Engineer: The target is small ribosomal subunit protein bS6, from Bacillota.

Target sequence: MNKYETMFILKPELEEEAYDTLVERFKGILEGEGAEVTNVNRMGRRKLAYEVKKKFNEGYYVLFNYTGESRATDELERNFRISDDVIRYLFVKEEE

Starting nanobody: EVQLLESGGGEVQPGGSLRLSCAASGFTYDILLMSWYRQAPGKQREWVSTIIMGVYTLYAESVKGRFTISRDNAKNTLYLQMSSLRAEDTAVYYCATHSSGNRHVVLLGDPDYWGQGTLVTVKP

Structure prediction before any mutation:
């Protein structure tokens, strides 16, 4: 079991219900691969540190803390890559 | 060429404050994760603090409440505001980053790039 953080950024123009749906969907993907999501932090809309594809200077930031095997992280990453609503993401593995 | 350049180290009395800076240059990609580490004489290098995407901050237990990490994203400059300094904070402080531009999973504690360090001395 490994400790992970993922921070992902969603399009800023979505409705609040859409953020709730996306967060629960992505959380469910991790849980479906046997991960335990220990914290969900919806940090809200923030200006981006750098422009993404000239289309976005703002995004909706979400942080998950979770524990699990690498396959859970791999599956969530696959889902981020194909989602039109995820504009950026990063995974951090804490095991030294 | 990728460079990390620390500055702001010096001598300070116990209870004092210092602000460290780290200028990052030569990167051809967005730097998503930046960290501070330190190495006291005769000891192993230890993690101090990390900032993720300029917004999410992590701290070693020994520095929580005393140190604040921040980043000026426009200048690619990392900061460490240190306060309530103690003799045990004496160390060479290193700026570090992970090569996250080509990787979507980054191992915390194993940075790819290091600065040369800046010495902080807290007088006994």
């Amino acid at each position: 079991m490994n400790k992970y953080e993922t921070m992902f950024i969603l399009k800023p123009e979505l409705e609040e219900e859409a953020y709730d749906t996306l967060v629960e969907r992505f959380k469910g993907i991790l849980e479906g691969e046997g991960a335990e999501v220990t914290n969900v932090n919806r940090m809200g809309r923030r200006k981006l540190a750098y422009e993404v594809k000239k289309k976005f200077n703002e995004g909706y930031y979400v942080l998950f803390n979770y524990t699990g095997e690498s396959r859970a992280t791999d599956e969530l990453e696959r889902n981020f890559r194909i989602s039109d609503d995820v504009i950026r993401y990063l995974f951090v593995k804490e095991e030294e | 060429e990728v460079q990390l350049l620390e500055s702001g180290g010096g001598e300070v009395q116990p209870g004092g404050s210092l602000r460290l800076s780290c200028a990052a240059s030569g990167f051809t990609y967005d730097i998503l994760l930046m960290s501070w580490y330190r190495q006291a004489p005769g000891k192993q290098r230890e993690w101090v603090s990390t900032i993720i995407m300029g917004v999410y901050t992590l701290y070693a237990e020994s520095v929580k409440g005393r140190f604040t990490i921040s980043r000026d994203n426009a200048k690619n400059t990392l900061y460490l505001q240190m306060s309530s300094l103690r003799a045990e904070d004496t160390a060479v402080y290193y700026c570090a980053t992970h090569s996250s531009g080509n990787r979507h999973v980054v191992l915390l504690g194993d940075p790819d790039y290091w600065g040369q360090g800046t010495l902080v001395t807290v007088k006994p």

Analyst: All structures and binding outcomes here come from computation, not measurement.

Engineer: Numbering each chain sequentially, what does the binder mutation p.Val106Ile in CDR3 do?

Analyst: It is predicted to be neutral, so the parent sequence stays. Both residues form backbone hydrogen bonds with target Phe91 and Lys93. Isoleucine also reaches target Leu90, without evident benefit.

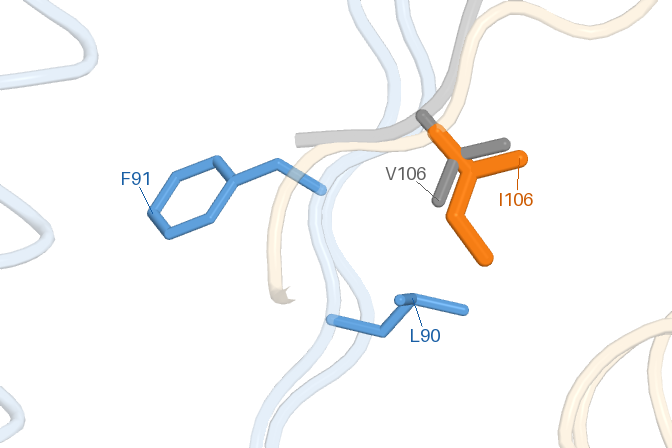
Binder p.Val106Ile beside target Leu90 and Phe91, with the old side chain gray, the new one orange and target residues blue. These views use one predicted model apiece and draw its polar contacts as dashes; some don't hold up in repeat predictions, and the text doesn't count them.

Engineer: And its neighbor, p.Leu107Phe?

Analyst: That variant scores level with the parent sequence and is not kept. Leucine lies against target Lys93 and Glu95, while phenylalanine touches only Lys93, suggesting that the Glu95 contact matters little.

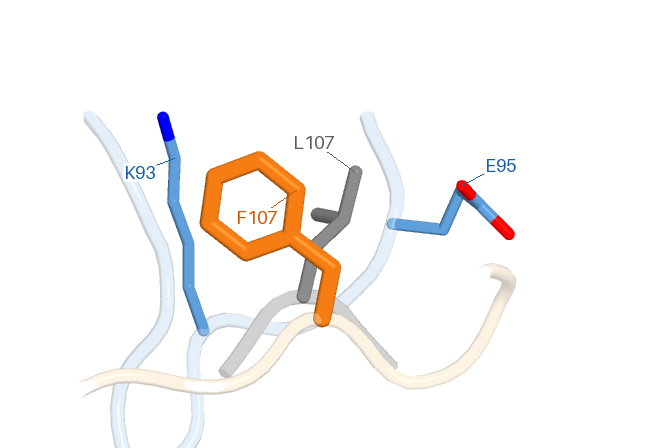
Binder p.Leu107Phe with target Lys93 and Glu95.

Engineer: What about p.Leu58Lys in CDR2?

Analyst: It is predicted to strengthen binding and joins the parent sequence. Leucine has no lasting contact, whereas lysine forms salt bridges with target Glu5 and Glu94. Binder Tyr56 also gains a hydrogen bond to that Glu5. Placing a positive charge by two acidic side chains probably explains the gain.

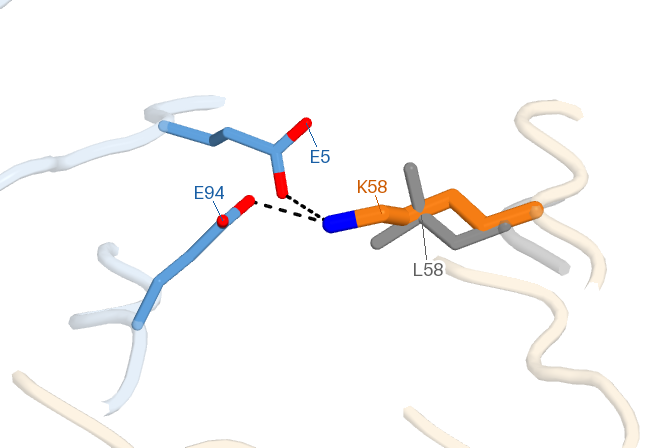
Binder p.Leu58Lys with target Glu5 and Glu94.

Engineer: How does p.Leu32Ile/p.Leu107Tyr fare, changing CDR1 and CDR3 together?

Analyst: The pair is predicted to be neutral, and neither is retained. Ile32 keeps the contact with target Leu90 and adds Arg88, while Tyr107 meets target Lys93 as leucine does. Binder Asp30 gains packing against target Arg88, but binder Leu33 loses target Val92. The separate effects could be small or could cancel.

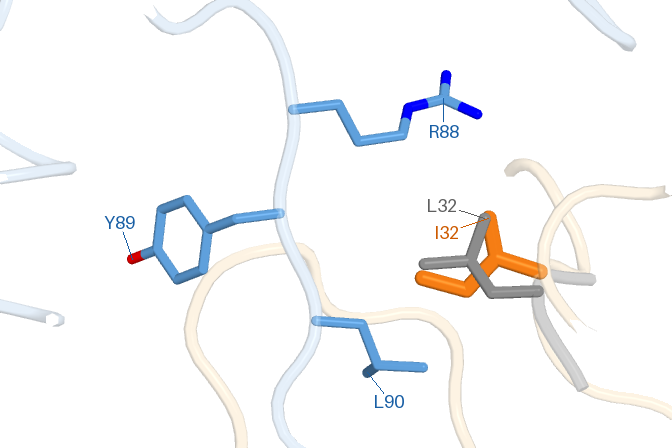
Binder p.Leu32Ile with target Arg88, Tyr89 and Leu90.

Engineer: What happens with p.Gly101Arg in CDR3?

Analyst: This variant is a better predicted binder and becomes the parent sequence. Neither residue touches the target consistently, so the contacts do not explain the result. Replacing flexible glycine might restrict the loop's shape, but that is conjecture.

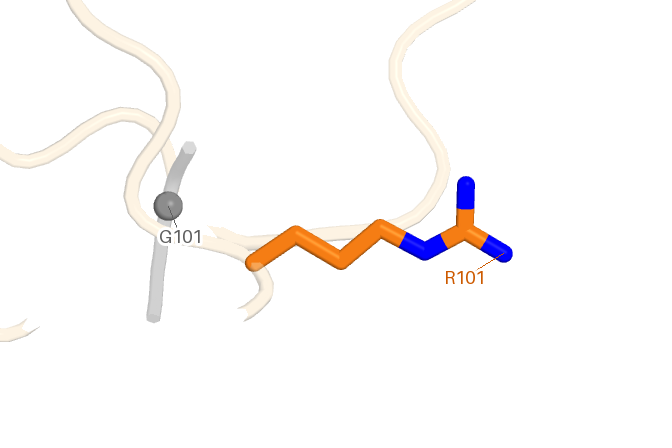
Binder p.Gly101Arg, with no target residue near enough to draw.

Engineer: And p.Leu32Asp?

Analyst: It scores about the same as the parent sequence, which stands. Leucine's packing against target Arg88 and Leu90 gives way to a salt bridge with Arg88, and binder Val106 loses contact with target Val92. The charge pair may offset the lost packing.

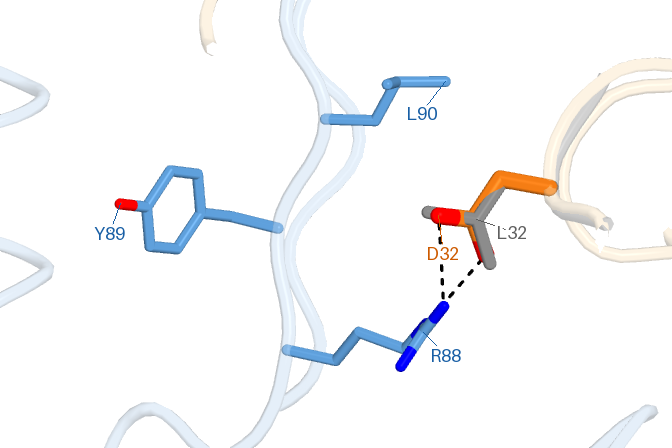
Binder p.Leu32Asp with target Arg88, Tyr89 and Leu90.

Engineer: What does p.Tyr56Ile do in CDR2?

Analyst: It is predicted to weaken binding, so tyrosine stays. Tyrosine rests against target Glu5, Met7 and Leu63 and hydrogen-bonds to Glu5. Isoleucine keeps the two hydrophobic partners and adds target Met43, but loses Glu5 entirely. Binder Val106 also loses target Val92. Either the ring or its hydroxyl could matter.

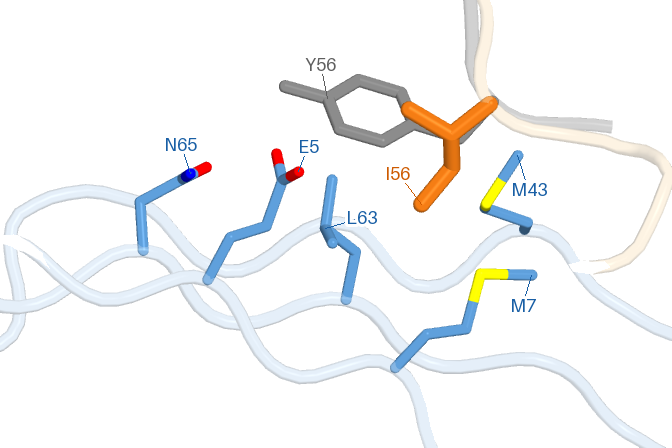
Binder p.Tyr56Ile with target Glu5, Met7, Met43 and Leu63.

Engineer: And p.Tyr56Phe?

Analyst: It too scores below the parent sequence and is dropped. Phenylalanine touches the same target residues as isoleucine, and binder Val55 loses target Met7. Since keeping the ring is not enough, the hydroxyl's bond to target Glu5 is the likely advantage of tyrosine.

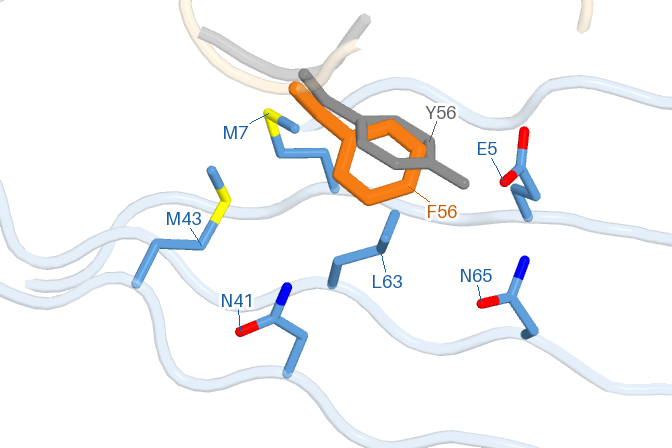
Binder p.Tyr56Phe with target Glu5, Met7, Met43 and Leu63.

Engineer: How about p.Leu107Trp?

Analyst: Predicted binding is essentially unchanged, and leucine remains. In this parent sequence leucine touches only target Lys93, and tryptophan adds Glu95. No aromatic variant at this position shows a gain, so extra bulk appears tolerated but unrewarded.

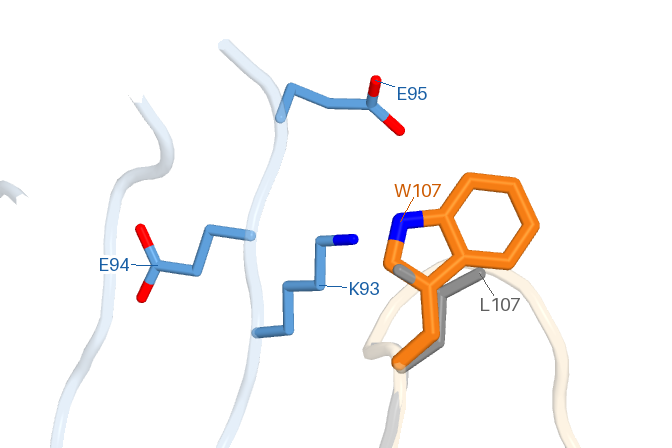
Binder p.Leu107Trp with target Lys93, Glu94 and Glu95.

Engineer: What about p.Leu33Gly in CDR1?

Analyst: That mutation is predicted to be deleterious and is left out. Leucine sits against target Leu90 and Val92, while glycine makes no stable contact. Lost hydrophobic packing is a plausible cause, perhaps together with a looser loop.

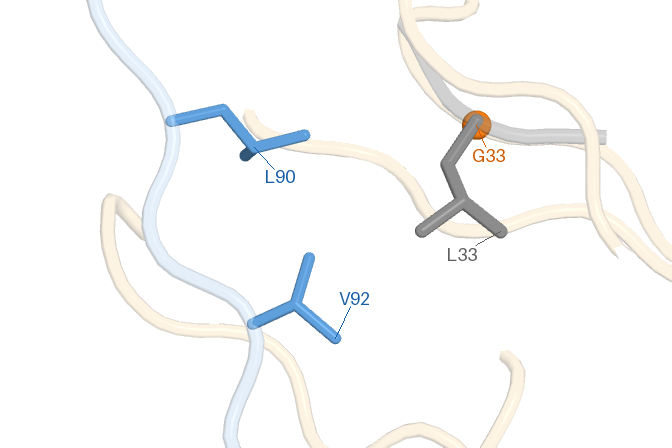
Binder p.Leu33Gly with target Leu90 and Val92.

Engineer: How does p.Met53Asp in CDR2 fare?

Analyst: It gives a poorer predicted binder, so methionine stays. Methionine nestles among target Met7, Ile9, Tyr61, Arg88, Tyr89 and Leu90. Aspartate gains a hydrogen bond to Tyr61 and a salt bridge with Arg88, but its packing shrinks to Met7 and Tyr61. Binder Val55 and Tyr56 also lose target Met7, and binder His104 loses its backbone bond to target Phe91. A short, charged side chain seems ill suited to this largely hydrophobic pocket.

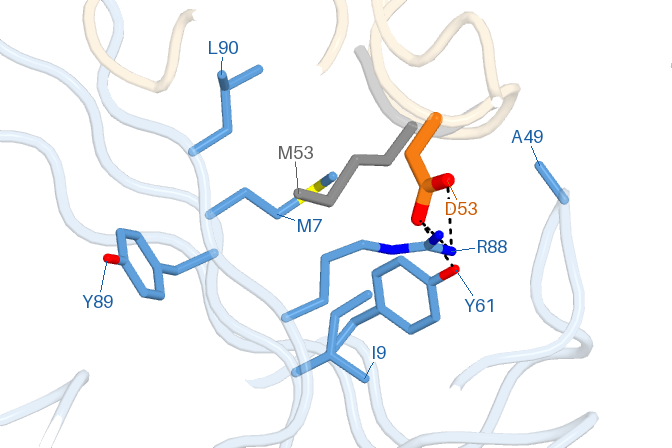
Binder p.Met53Asp with target Met7, Ile9, Tyr61, Arg88 and Leu90.

Engineer: And p.Val105Trp in CDR3?

Analyst: The variant scores below the parent sequence and is set aside. Valine touches target Phe91, and tryptophan additionally reaches Tyr4, Thr73 and Lys93. Binder His104 and Leu107 gain contacts too, but binder Leu33, Tyr56 and Val106 lose packing against target Leu90, Glu5 and Val92, respectively. Accommodating the large ring may disturb the fit elsewhere.

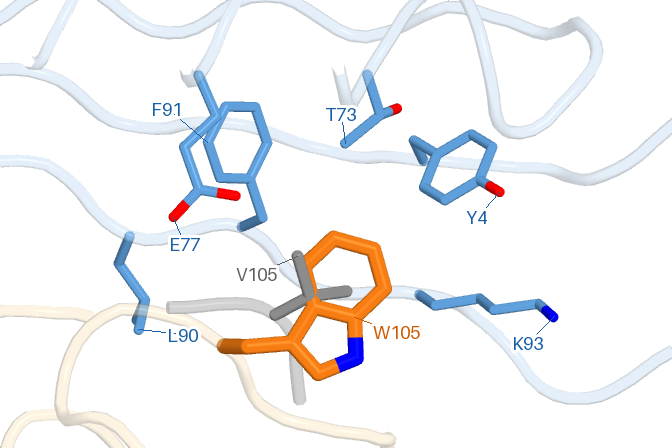
Binder p.Val105Trp with target Tyr4, Thr73, Phe91 and Lys93.

Engineer: What does p.Leu32Ile do alone?

Analyst: It is predicted to weaken binding and is not adopted. Isoleucine keeps target Leu90 but loses Arg88. Both aspartate and the isoleucine in the earlier double variant engage Arg88 and come out neutral, so that contact may matter. However, the double variant also differs at binder positions 101 and 107, which limits the comparison.

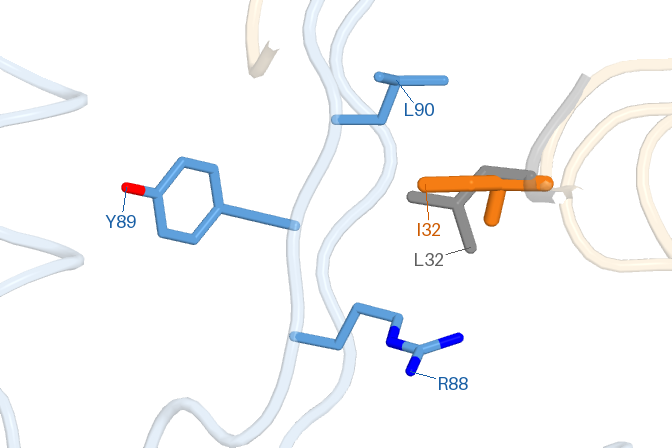
Binder p.Leu32Ile with target Arg88, Tyr89 and Leu90.

Engineer: What about p.Ile31Met/p.Val106Glu, in CDR1 and CDR3?

Analyst: Together they are predicted to be deleterious, and the parent sequence holds. Either residue at 31 only grazes target Tyr50. Glu106 merely brushes target Lys93, giving up valine's backbone bonds to Phe91 and Lys93 and its packing against Val92. Binder Arg103 replaces His104 as backbone partner of target Phe91, while binder Val105 and Leu107 lose their packing. The rearranged CDR3 looks the likelier cause, though neither mutation is isolated.

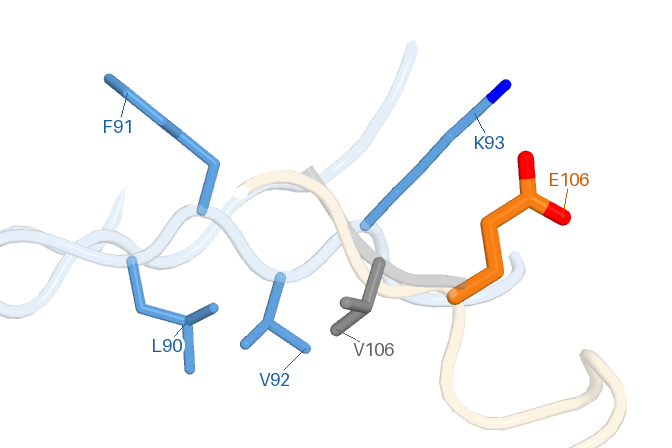
Binder p.Val106Glu with target Leu90, Phe91, Val92 and Lys93.

Engineer: And p.Ser99Asp/p.Val106Tyr, both in CDR3?

Analyst: The pair is predicted to be beneficial, and both are carried forward. Position 99 has no persistent target contact before or after. Tyr106 leans against target Lys93, giving up valine's backbone bonds and its contact with Val92.

The loop appears to slip by one residue. Binder Arg103 takes over the backbone bond to target Phe91 from binder His104, binder Val105 pairs with target Phe91 and Lys93, and binder Leu107 with target Lys93. There are possible costs, as Arg103 nears the like-charged target Arg88 and binder Leu32 loses that residue. The Glu106 variant also moves Arg103 onto Phe91, so that switch alone cannot explain the gain, and neither mutation can be credited separately.

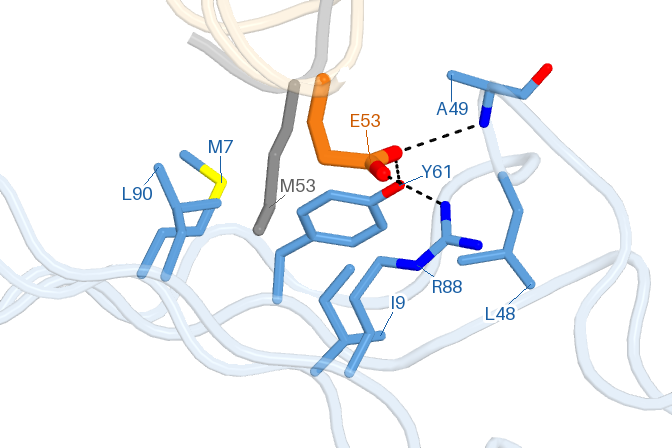
Binder p.Val106Tyr with target Lys93, Glu94 and Glu96.

Engineer: How does p.Met53Glu compare with the parent sequence that precedes that pair?

Analyst: It is a poorer predicted binder and is not kept. Glutamate retains packing against target Met7, Ile9 and Tyr61, hydrogen-bonds to Tyr61 and the Ala49 backbone, and forms a salt bridge with Arg88. It loses methionine's contacts with target Tyr89 and Leu90. As with aspartate, the polar bonds probably fail to repay the cost of burying a charge.

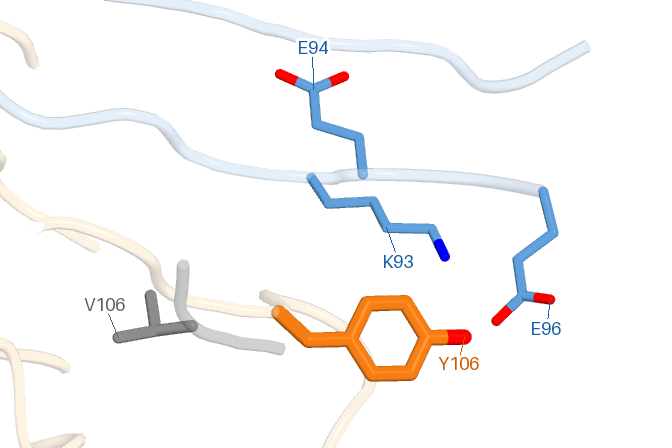
Binder p.Met53Glu with target Met7, Ile9, Ala49, Tyr61 and Arg88.

Engineer: Which design is best overall?

Analyst: The one carrying p.Leu58Lys/p.Ser99Asp/p.Gly101Arg/p.Val106Tyr. It is a far better predicted binder than the start, with moderate confidence in its modelled interface.

Final sequence: EVQLLESGGGEVQPGGSLRLSCAASGFTYDILLMSWYRQAPGKQREWVSTIIMGVYTKYAESVKGRFTISRDNAKNTLYLQMSSLRAEDTAVYYCATHDSRNRHVYLLGDPDYWGQGTLVTVKP

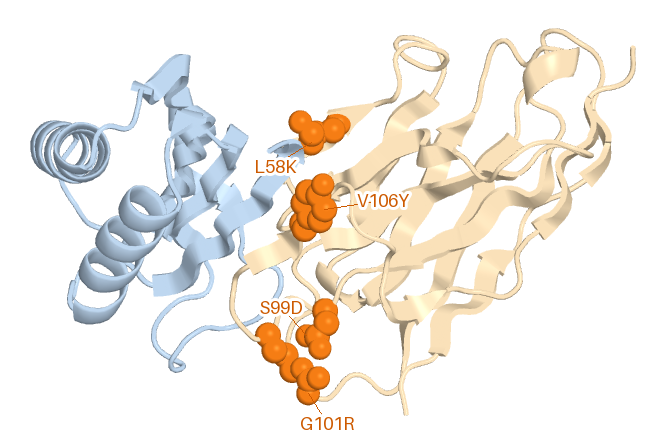
The final complex, with the target pale blue, the binder pale orange and side chains that differ from the start as orange spheres.

Engineer: What does this target want from a binder?

Analyst: In CDR2, the predictions favor hydrophobic methionine at 53 beside target Met7, Ile9 and Leu90, tyrosine at 56 to hydrogen-bond with target Glu5, and lysine at 58 to pair with target Glu5 and Glu94. In CDR1, they favor leucine at 32 and 33, with aspartate tolerated at 32. CDR3 pairs its backbone with target Phe91 and Lys93, and does best with Arg101 and the Asp99/Tyr106 combination, while aromatic residues at 107 add nothing evident.

The predictions disfavor acidic residues at 53, losing the hydroxyl at 56, glycine at 33, tryptophan at 105, isoleucine alone at 32, and methionine at 31 combined with glutamate at 106.